The target is a CARD domain-containing protein from Rhabditidae, possibly one domain of a longer chain.

Target: MAVSCSQAVADIRATQAQHLDSLRPTLHGLNIKDIVPILVARNVLKSYEMGAVYSKDSIEAQVDVLIALLKTKSHWIGPLTDALIRNGQAPVAKKLLELQANA
Starting binder: NEEEENEVLSEEELERRASRFLETRMRLYPELLDKKMVKRFRKHLKKMVKYAKTLREFDDIFYSFLALMIKFGNDDSADERFERYLRSR

Folding the sequences together gives this model.
Amino acid sequence: MAVSCSQAVADIRATQAQHLDSLRPTLHGLNIKDIVPILVARNVLKSYEMGAVYSKDSIEAQVDVLIALLKTKSHWIGPLTDALIRNGQAPVAKKLLELQANA
Amino acid sequence: NEEEENEVLSEEELERRASRFLETRMRLYPELLDKKMVKRFRKHLKKMVKYAKTLREFDDIFYSFLALMIKFGNDDSADERFERYLRSR
Repeated sequence: MAVSCSQAVADIRATQAQHLDSLRPTLHGLNIKDIVPILVARNVLKSYEMGAVYSKDSIEAQVDVLIALLKTKSHWIGPLTDALIRNGQAPVAKKLLELQANA
Repeated sequence: NEEEENEVLSEEELERRASRFLETRMRLYPELLDKKMVKRFRKHLKKMVKYAKTLREFDDIFYSFLALMIKFGNDDSADERFERYLRSR
């Protein structure tokens, strides 16, 4: 039972990591400074994790840190979708959800 | 907010909260949630609530179904895939 649960969690995270890697080029084109505070408000990221993202000197590097952080989380699809739509990025949100359905 | 999303709720209370969750997204996200999708969410709402204990878990189920509708359309294929998803939880 416990081993089964650990394997299921690992499989979910591996699938979600693949979705994020597929989305990376699209995310590099976004200014994520308006997205990250929403993720903190939805308890996906801690305040110090927002600090880690903002510590990078380029949007591309900030996005890479964000992706690395999201890969450690089990609940981000809804909050990220909401954040993207609130910031006028509905096409990106639709792509994210379409990738989720491939799992 | 964090405490609220993770609070274990009765099925009745979760159903009330899930209905408001859907209404909010319908108003805020009309380009993402068309009338057919909203109708489909309403059709399955009680079932979705039975697989969740918290708003966080409902949020996961909600966006999983939305993803299926975006990819496969608002038809029986999306419903069948959603039923399989629910059973796998």

Structures and effects alike were worked out by computer, the effects from scores of the modelled interface, and no experiment has tested them.

Round one combines three swaps in the binder: L22M in helix 1, A67G in helix 3 and S88A in helix 4. L22 and S88 have no steady contact with the target, while A67 rests against the target's L97 and Q100. Together the swaps are predicted to be advantageous, so all three are carried into the parent sequence. M22 and A88 still touch nothing steadily, and G67 meets only the target's L97 and A101, lightly. Nearby, the binder's I70 now packs against the target's K94, but K71 loses a hydrogen bond to the target's N102. These contacts don't explain the gain, and nothing here shows which swap matters.

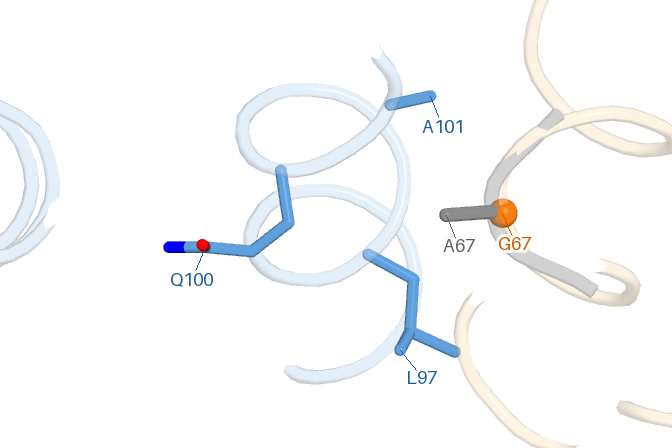
A67G in the binder, with the old side chain gray, the new one orange and the target's L97, Q100 and A101 blue. Throughout, dashed lines are the polar contacts of just the one model drawn; some don't hold up in repeat predictions, and the text doesn't count them.

Round two makes two swaps in binder helix 3, D60E and Y63H. D60 hydrogen-bonds to the target's H75. Y63 packs against the target's G78, T81 and L97 and hydrogen-bonds to its D82. The pair is predicted to be advantageous, and both swaps join the parent sequence. E60 keeps the bond to H75 and now packs against it too, while H63 keeps its three packing partners but gives up D82. In helix 1, the binder's L28 gains packing on the target's D82, I85 and R86, although Y29 loses a hydrogen bond to R86 and E31 loses one from its backbone to K94. Glutamate has aspartate's charge on a longer side chain, which may help it cover H75; the share owed to each swap is unknown.

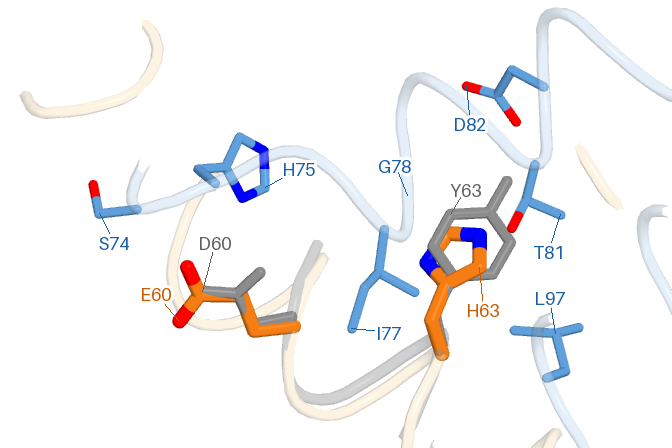
D60E and Y63H in the binder, near the target's H75, G78, T81, D82 and L97.

Round three brings L28R and P30G in binder helix 1, and R56Q in helix 3. L28 packs on the target's D82, I85 and R86, P30 touches nothing steadily, and R56 lies against the target's H75. This set, too, is predicted to be advantageous and is carried forward. R28 forms a salt bridge with D82 and packs on D82 and R86, despite sharing R86's positive charge. G30 remains without contact, and Q56 still covers H75. The binder's R25 now packs on D82, Y29 hydrogen-bonds to D82's backbone, and K71 does the same to the backbone of the target's E98; L32 loses its packing on I85 and A90. A plausible contributor is the new positive charge beside acidic D82, though the three swaps were not separated.

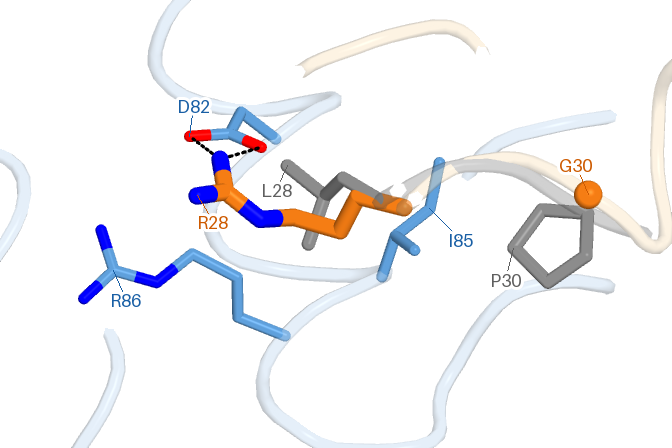
L28R and P30G in the binder, beside the target's D82, I85 and R86.

Round four tries Q56R and L68Q, both in binder helix 3. Q56 packs on the target's H75, and L68 brushes its A101, N102 and A103. The pair is predicted to be tolerated, with no clear change, and the parent sequence stays as it was. R56 keeps H75 and adds a hydrogen bond to the target's S74, while Q68 hydrogen-bonds to the backbone of N102. The binder's L32 also regains packing on I85. New polar contacts may add little because these groups can bond with water when the binder is free.

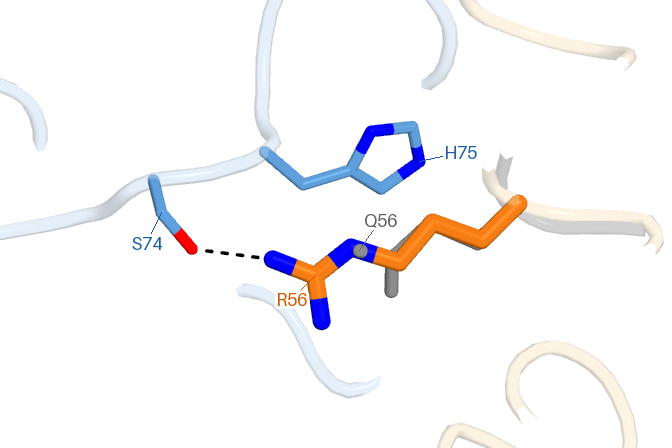
Q56R in the binder, near the target's S74 and H75.

Round five swaps E5D in the binder's N-terminal loop, with F21E and Y29Q in helix 1. E5 packs on the target's R42 and forms a salt bridge with it; F21 only grazes R42. Y29 packs on the target's T81, D82 and I85 and hydrogen-bonds to D82's backbone. The trio is predicted to be severely damaging, and it is dropped. The model no longer settles on a reliable placement of the binder, so no new contacts can be read. Glutamine lacks tyrosine's aromatic ring, which may matter at position 29, but the other two swaps cannot be cleared.

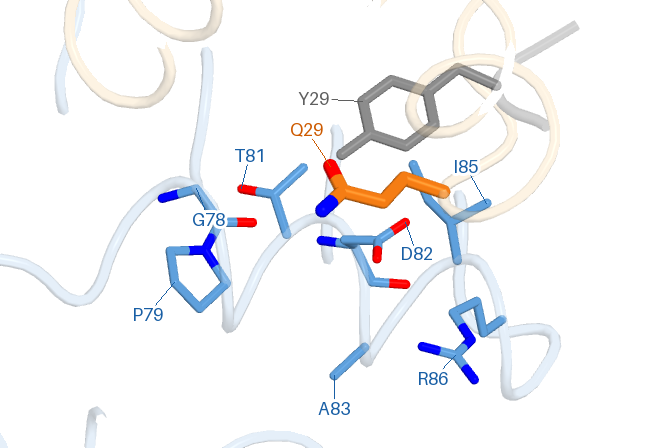
Y29Q in the binder, laid onto the earlier design's pose, near the target's T81, D82 and I85.

Round six takes E2L and E5L in the binder's loop together with E31Q in helix 1. E2 packs on the target's N43, E5 packs on and salt-bridges R42, and E31 packs on A90. The set is predicted to be tolerated, at about the parent's level, and isn't adopted. L2 has no steady contact and L5 touches R42 only lightly, while Q31 still packs on A90. The binder's L32 gains I85, and R28 loses its packing on D82. The salt bridge from E5 may be dispensable here, since the binder's D59 also pairs with R42 in the parent sequence.

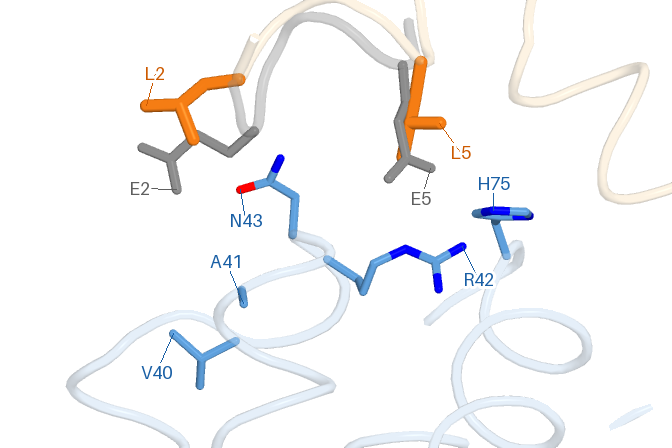
E2L and E5L in the binder, near the target's R42 and N43.

Round seven places Q56P and L66D in binder helix 3. Q56 covers the target's H75, and L66 packs on its L97. The outcome is predicted to be severely damaging, and the parent sequence is kept. Again the model gives no dependable placement from which to read contacts. Either swap could be to blame: proline tends to disrupt helices, and aspartate would put a charge where a greasy side chain met L97.

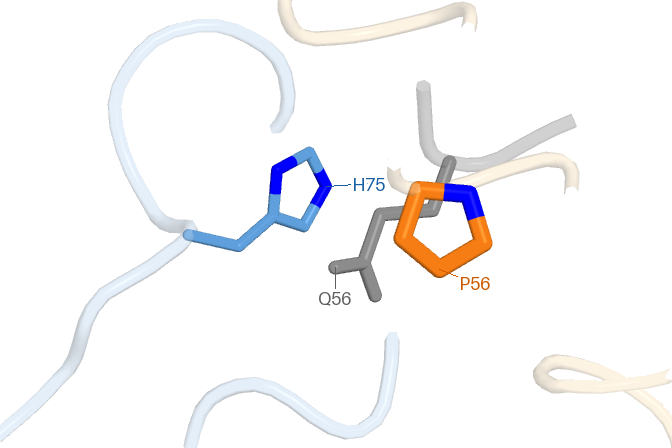
Q56P in the binder, laid onto the earlier design's pose, near the target's H75.

Round eight pairs R28H in binder helix 1 with L68M in helix 3. R28 packs on the target's D82 and R86 and salt-bridges D82, while L68 brushes A101, N102 and A103. These swaps are predicted to be tolerated, with no clear gain or loss, and aren't carried forward. H28 makes only light contact with I85 and R86, and M68 with A101 and N102. Y29's hydrogen bond shifts from D82's backbone to D82 itself, L32 gains I85, and D59 comes near the like-charged D82; R25 and E31 lose packing on D82 and A90 respectively. One charged partner for D82 may be enough, since the binder's R25 also pairs with it in the parent sequence.

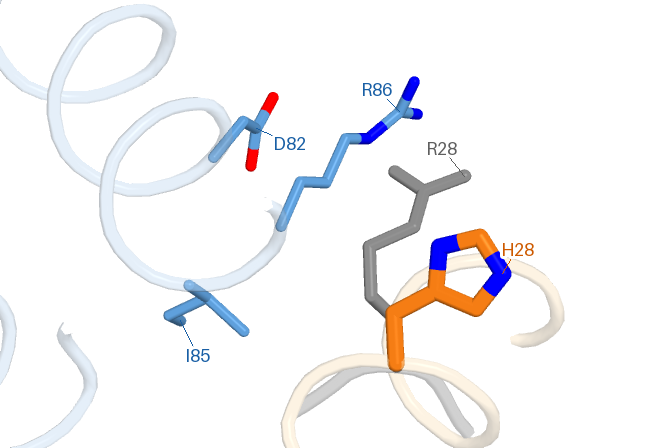
R28H in the binder, beside the target's D82, I85 and R86.

Round nine swaps Y29M and E31Y in binder helix 1 and Q56G in helix 3. Y29 packs on the target's T81, D82 and I85 and bonds to D82's backbone; E31 packs on A90, and Q56 on H75. Together they are predicted to be severely damaging, so the parent sequence stands. M29 keeps only I85, Y31 holds A90, and G56 scarcely meets H75. The binder's D59 also loses its hydrogen bond and packing on H75, and R28 its packing on D82, while L32 gains I85 and K71 a hydrogen bond to N102. Methionine is greasy but not aromatic, so it may not replace tyrosine, though losing the side chain at 56 could also contribute.

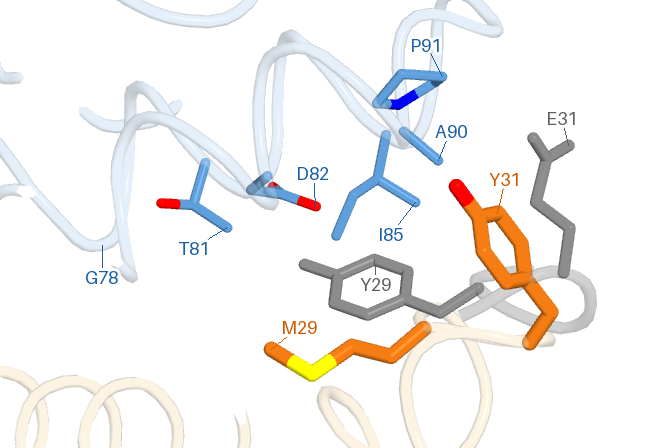
Y29M and E31Y in the binder, near the target's T81, D82, I85 and A90.

Round ten combines E2N in the binder's loop, L32K in helix 1 and I70V in helix 3. E2 packs on the target's N43, L32 on K94, and I70 on K94, L97 and E98. The set is predicted to be plainly damaging and is left behind. N2 still packs on N43 and adds a hydrogen bond to its backbone; K32 packs on I85 instead of K94; V70 keeps K94 and E98 but loses L97. Elsewhere R28 packs on I85 rather than D82, Y29 loses its bond to D82's backbone, and E31 loses A90. Lysine at 32 brings a positive charge into the neighborhood of the target's K94, a possible cost, but its effect can't be separated from that of the other two swaps.

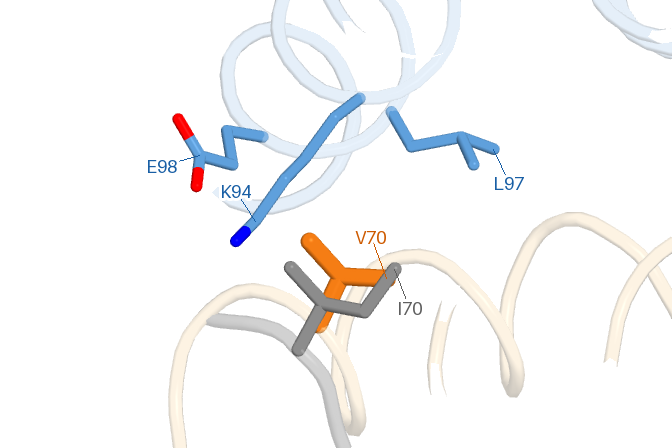
I70V in the binder, near the target's K94, L97 and E98.

Round eleven makes E2D in the binder's loop and R25F in helix 1. E2 packs on the target's N43. R25 packs on and salt-bridges D82, while sitting close to the like-charged R42. The pair is predicted to be severely damaging, and the parent sequence remains. No trustworthy placement emerges, so the new contacts are unknown. Phenylalanine cannot form a salt bridge with D82, which makes R25F the likelier problem; E2D at least preserves the charge.

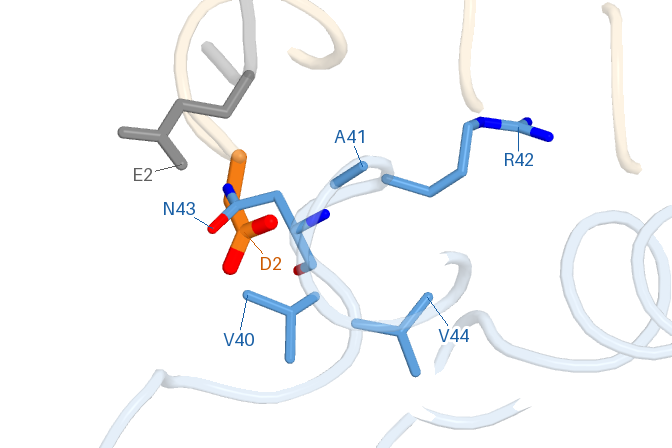
E2D in the binder, laid onto the earlier design's pose, near the target's R42 and N43.

Round twelve joins F21K in binder helix 1 to I70V in helix 3. F21 barely reaches the target's R42, and I70 packs on K94, L97 and E98. The combination is predicted to be plainly damaging and goes no further. K21 makes no steady contact, and V70 again holds K94 and E98 without L97. R25 loses both its packing and its salt bridge with D82, R28 loses packing there, and L32 gains I85. Valine is smaller than isoleucine, which may weaken this greasy patch, but F21K came along with it.

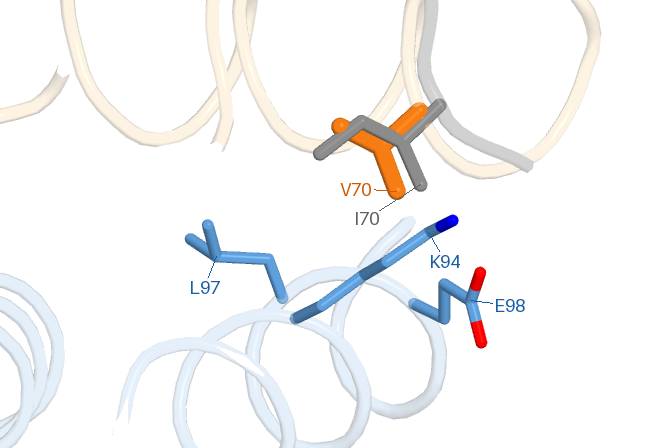
I70V in the binder, beside the target's K94, L97 and E98.

Round thirteen swaps R25Q and Y29L in binder helix 1 and D59Y in helix 3. R25 packs on and salt-bridges the target's D82, near R42; Y29 packs on T81, D82 and I85 and bonds to D82's backbone; D59 salt-bridges R42 and both packs on and hydrogen-bonds to H75. This trio is predicted to be severely damaging, and it is discarded. The placement is too uncertain to show replacement contacts. Two charged side chains and one aromatic ring at position 29 disappear at once, so the harm can't be assigned to one position.

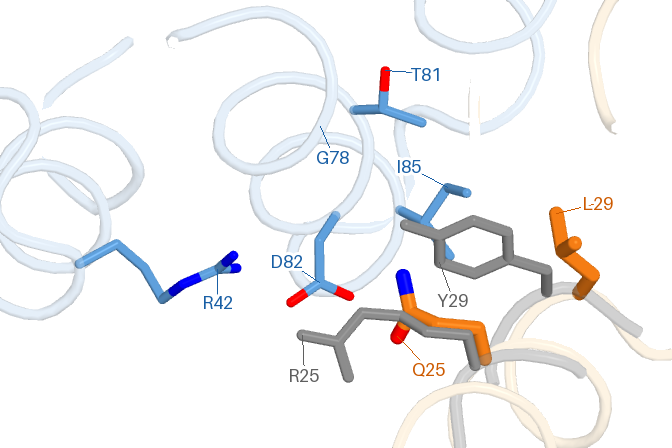
R25Q and Y29L in the binder, laid onto the earlier design's pose, near the target's R42, T81, D82 and I85.

Round fourteen tests Q56E and L68R in binder helix 3. Q56 packs on the target's H75, and L68 lightly touches A101, N102 and A103. Both together are predicted to be tolerated, leaving matters about even, and the parent sequence is unchanged. E56 still packs on H75, and R68 hydrogen-bonds to the backbone of A103. E60 loses its packing on H75, and I70 its packing on L97, so losing that last contact doesn't always signal harm. The side chain's charge at 56 may matter little, as long as something covers H75.

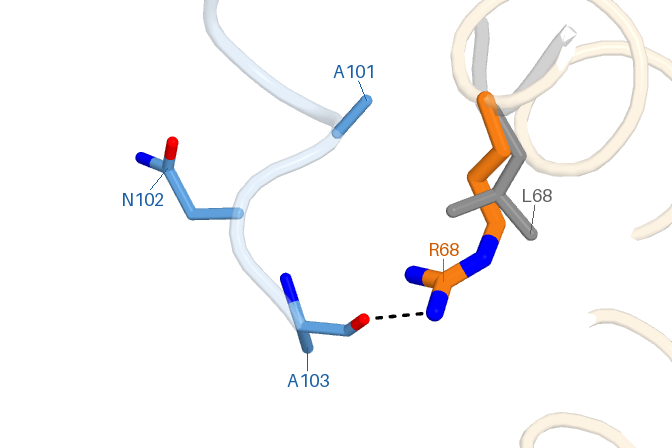
L68R in the binder, near the target's A101, N102 and A103.

Round fifteen applies Y29N and E31Y in binder helix 1 and Q56S in helix 3. Y29 packs on the target's T81, D82 and I85 and bonds to D82's backbone, E31 packs on A90, and Q56 on H75. The set is predicted to be plainly damaging and isn't kept. N29 has no steady contact, Y31 packs on I85 instead of A90, and S56 retains H75. D59 gains packing on G78 and L68 on A101, but R25 and R28 lose packing on D82, and L32 on K94. Asparagine is smaller and has no ring, a likely handicap at 29, although E31Y may share the blame.

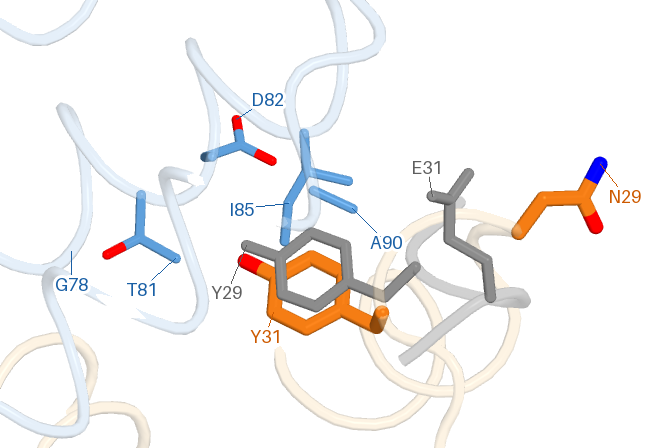
Y29N and E31Y in the binder, near the target's T81, D82, I85 and A90.

Round sixteen introduces R28Q and L32F in binder helix 1 and F72N in helix 3. R28 packs on the target's D82 and R86 and salt-bridges D82; L32 packs on K94; F72 packs on A101, N102 and A103. As a group they are predicted to be plainly damaging, and the parent sequence holds. Q28 only skims D82 and R86, F32 spreads over I85, A90, K94 and L97, and N72 touches nothing steadily. Y29 loses T81 and its bond to D82's backbone, E31 loses A90, and K71 gains a hydrogen bond to N102. Replacing a large aromatic with small, polar asparagine may cost more than F32's wider contact returns, but this remains a guess.

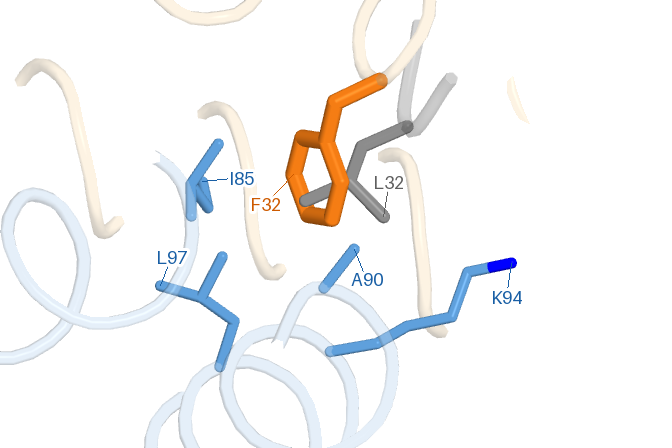
L32F in the binder, near the target's I85, A90, K94 and L97.

Round seventeen pairs E5L in the binder's loop with R28L in helix 1. E5 packs on and salt-bridges the target's R42, while R28 packs on D82 and R86 and salt-bridges D82. The pair is predicted to be plainly damaging and is not adopted. L5 has no steady contact, and L28 packs on I85 and R86. Y29's hydrogen bond moves from D82's backbone to D82 itself, L32 gains I85, R25 loses packing on D82, and D59 loses its bond to H75. Two charged side chains vanish together, which may be harder to absorb than either loss alone.

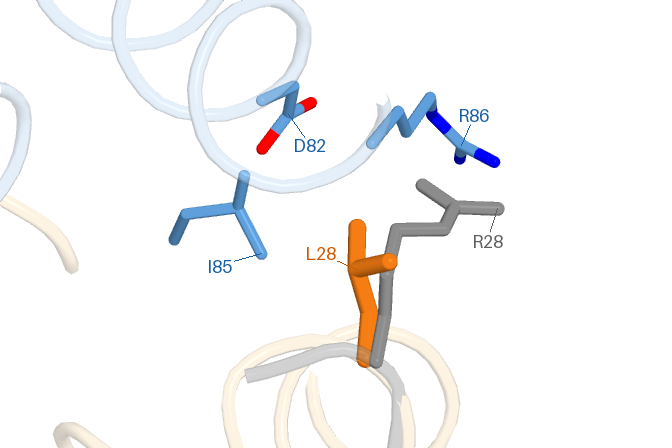
R28L in the binder, beside the target's D82, I85 and R86.

The best design overall is therefore the parent sequence formed in round three, carrying L22M, L28R, P30G, R56Q, D60E, Y63H, A67G and S88A. It is predicted to bind far better than the starting design.

Final binder: NEEEENEVLSEEELERRASRFMETRMRRYGELLDKKMVKRFRKHLKKMVKYAKTLQEFDEIFHSFLGLMIKFGNDDSADERFERYLRAR

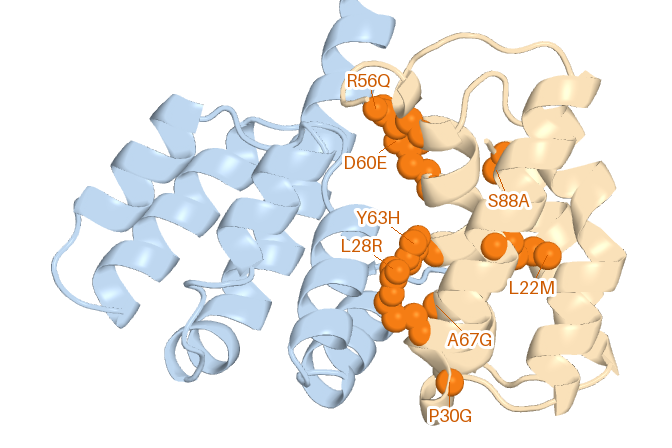
The whole final complex, with the target pale blue, the binder pale orange and the side chains that differ from the start as orange spheres.

What this target wants, as far as the predictions go, is a binder whose helix 1 meets D82 with positive charge and an aromatic ring. Arginine is favored at 25: both rounds that replaced it, with F or Q, are severely damaging, though other swaps were present. Tyrosine is favored at 29, where Q, M, L and N all appear in damaging sets. At 28, arginine arrived in an advantageous set and histidine is tolerated; Q and L, tried in its place, appear only in damaging combinations.

Helix 3 supplies the other half. The predictions favor keeping the acids at 59 and 60 near the target's R42 and H75, and histidine at 63 against G78, T81 and L97. A side chain that covers H75 suits position 56: Q, R and E all serve, whereas P, G and S occur in damaging sets. Greasy side chains are the safer choice at 66, 70 and 72, facing L97, K94 and the A101 to A103 stretch. The evidence is combined in each case, and even the modest I70V was damaging in both of its rounds. Leucine is also the cautious choice at 32, since both K and F came in damaging sets.

The edges offer more freedom. Position 68 accepts Q, M or R, and the loop acids at 2 and 5 can both become leucine without predicted harm, although E5L alongside R28L is damaging. Above all, the predictions favor keeping positive charge around D82 and the ring at 29, and avoiding proline or a buried charge in helix 3.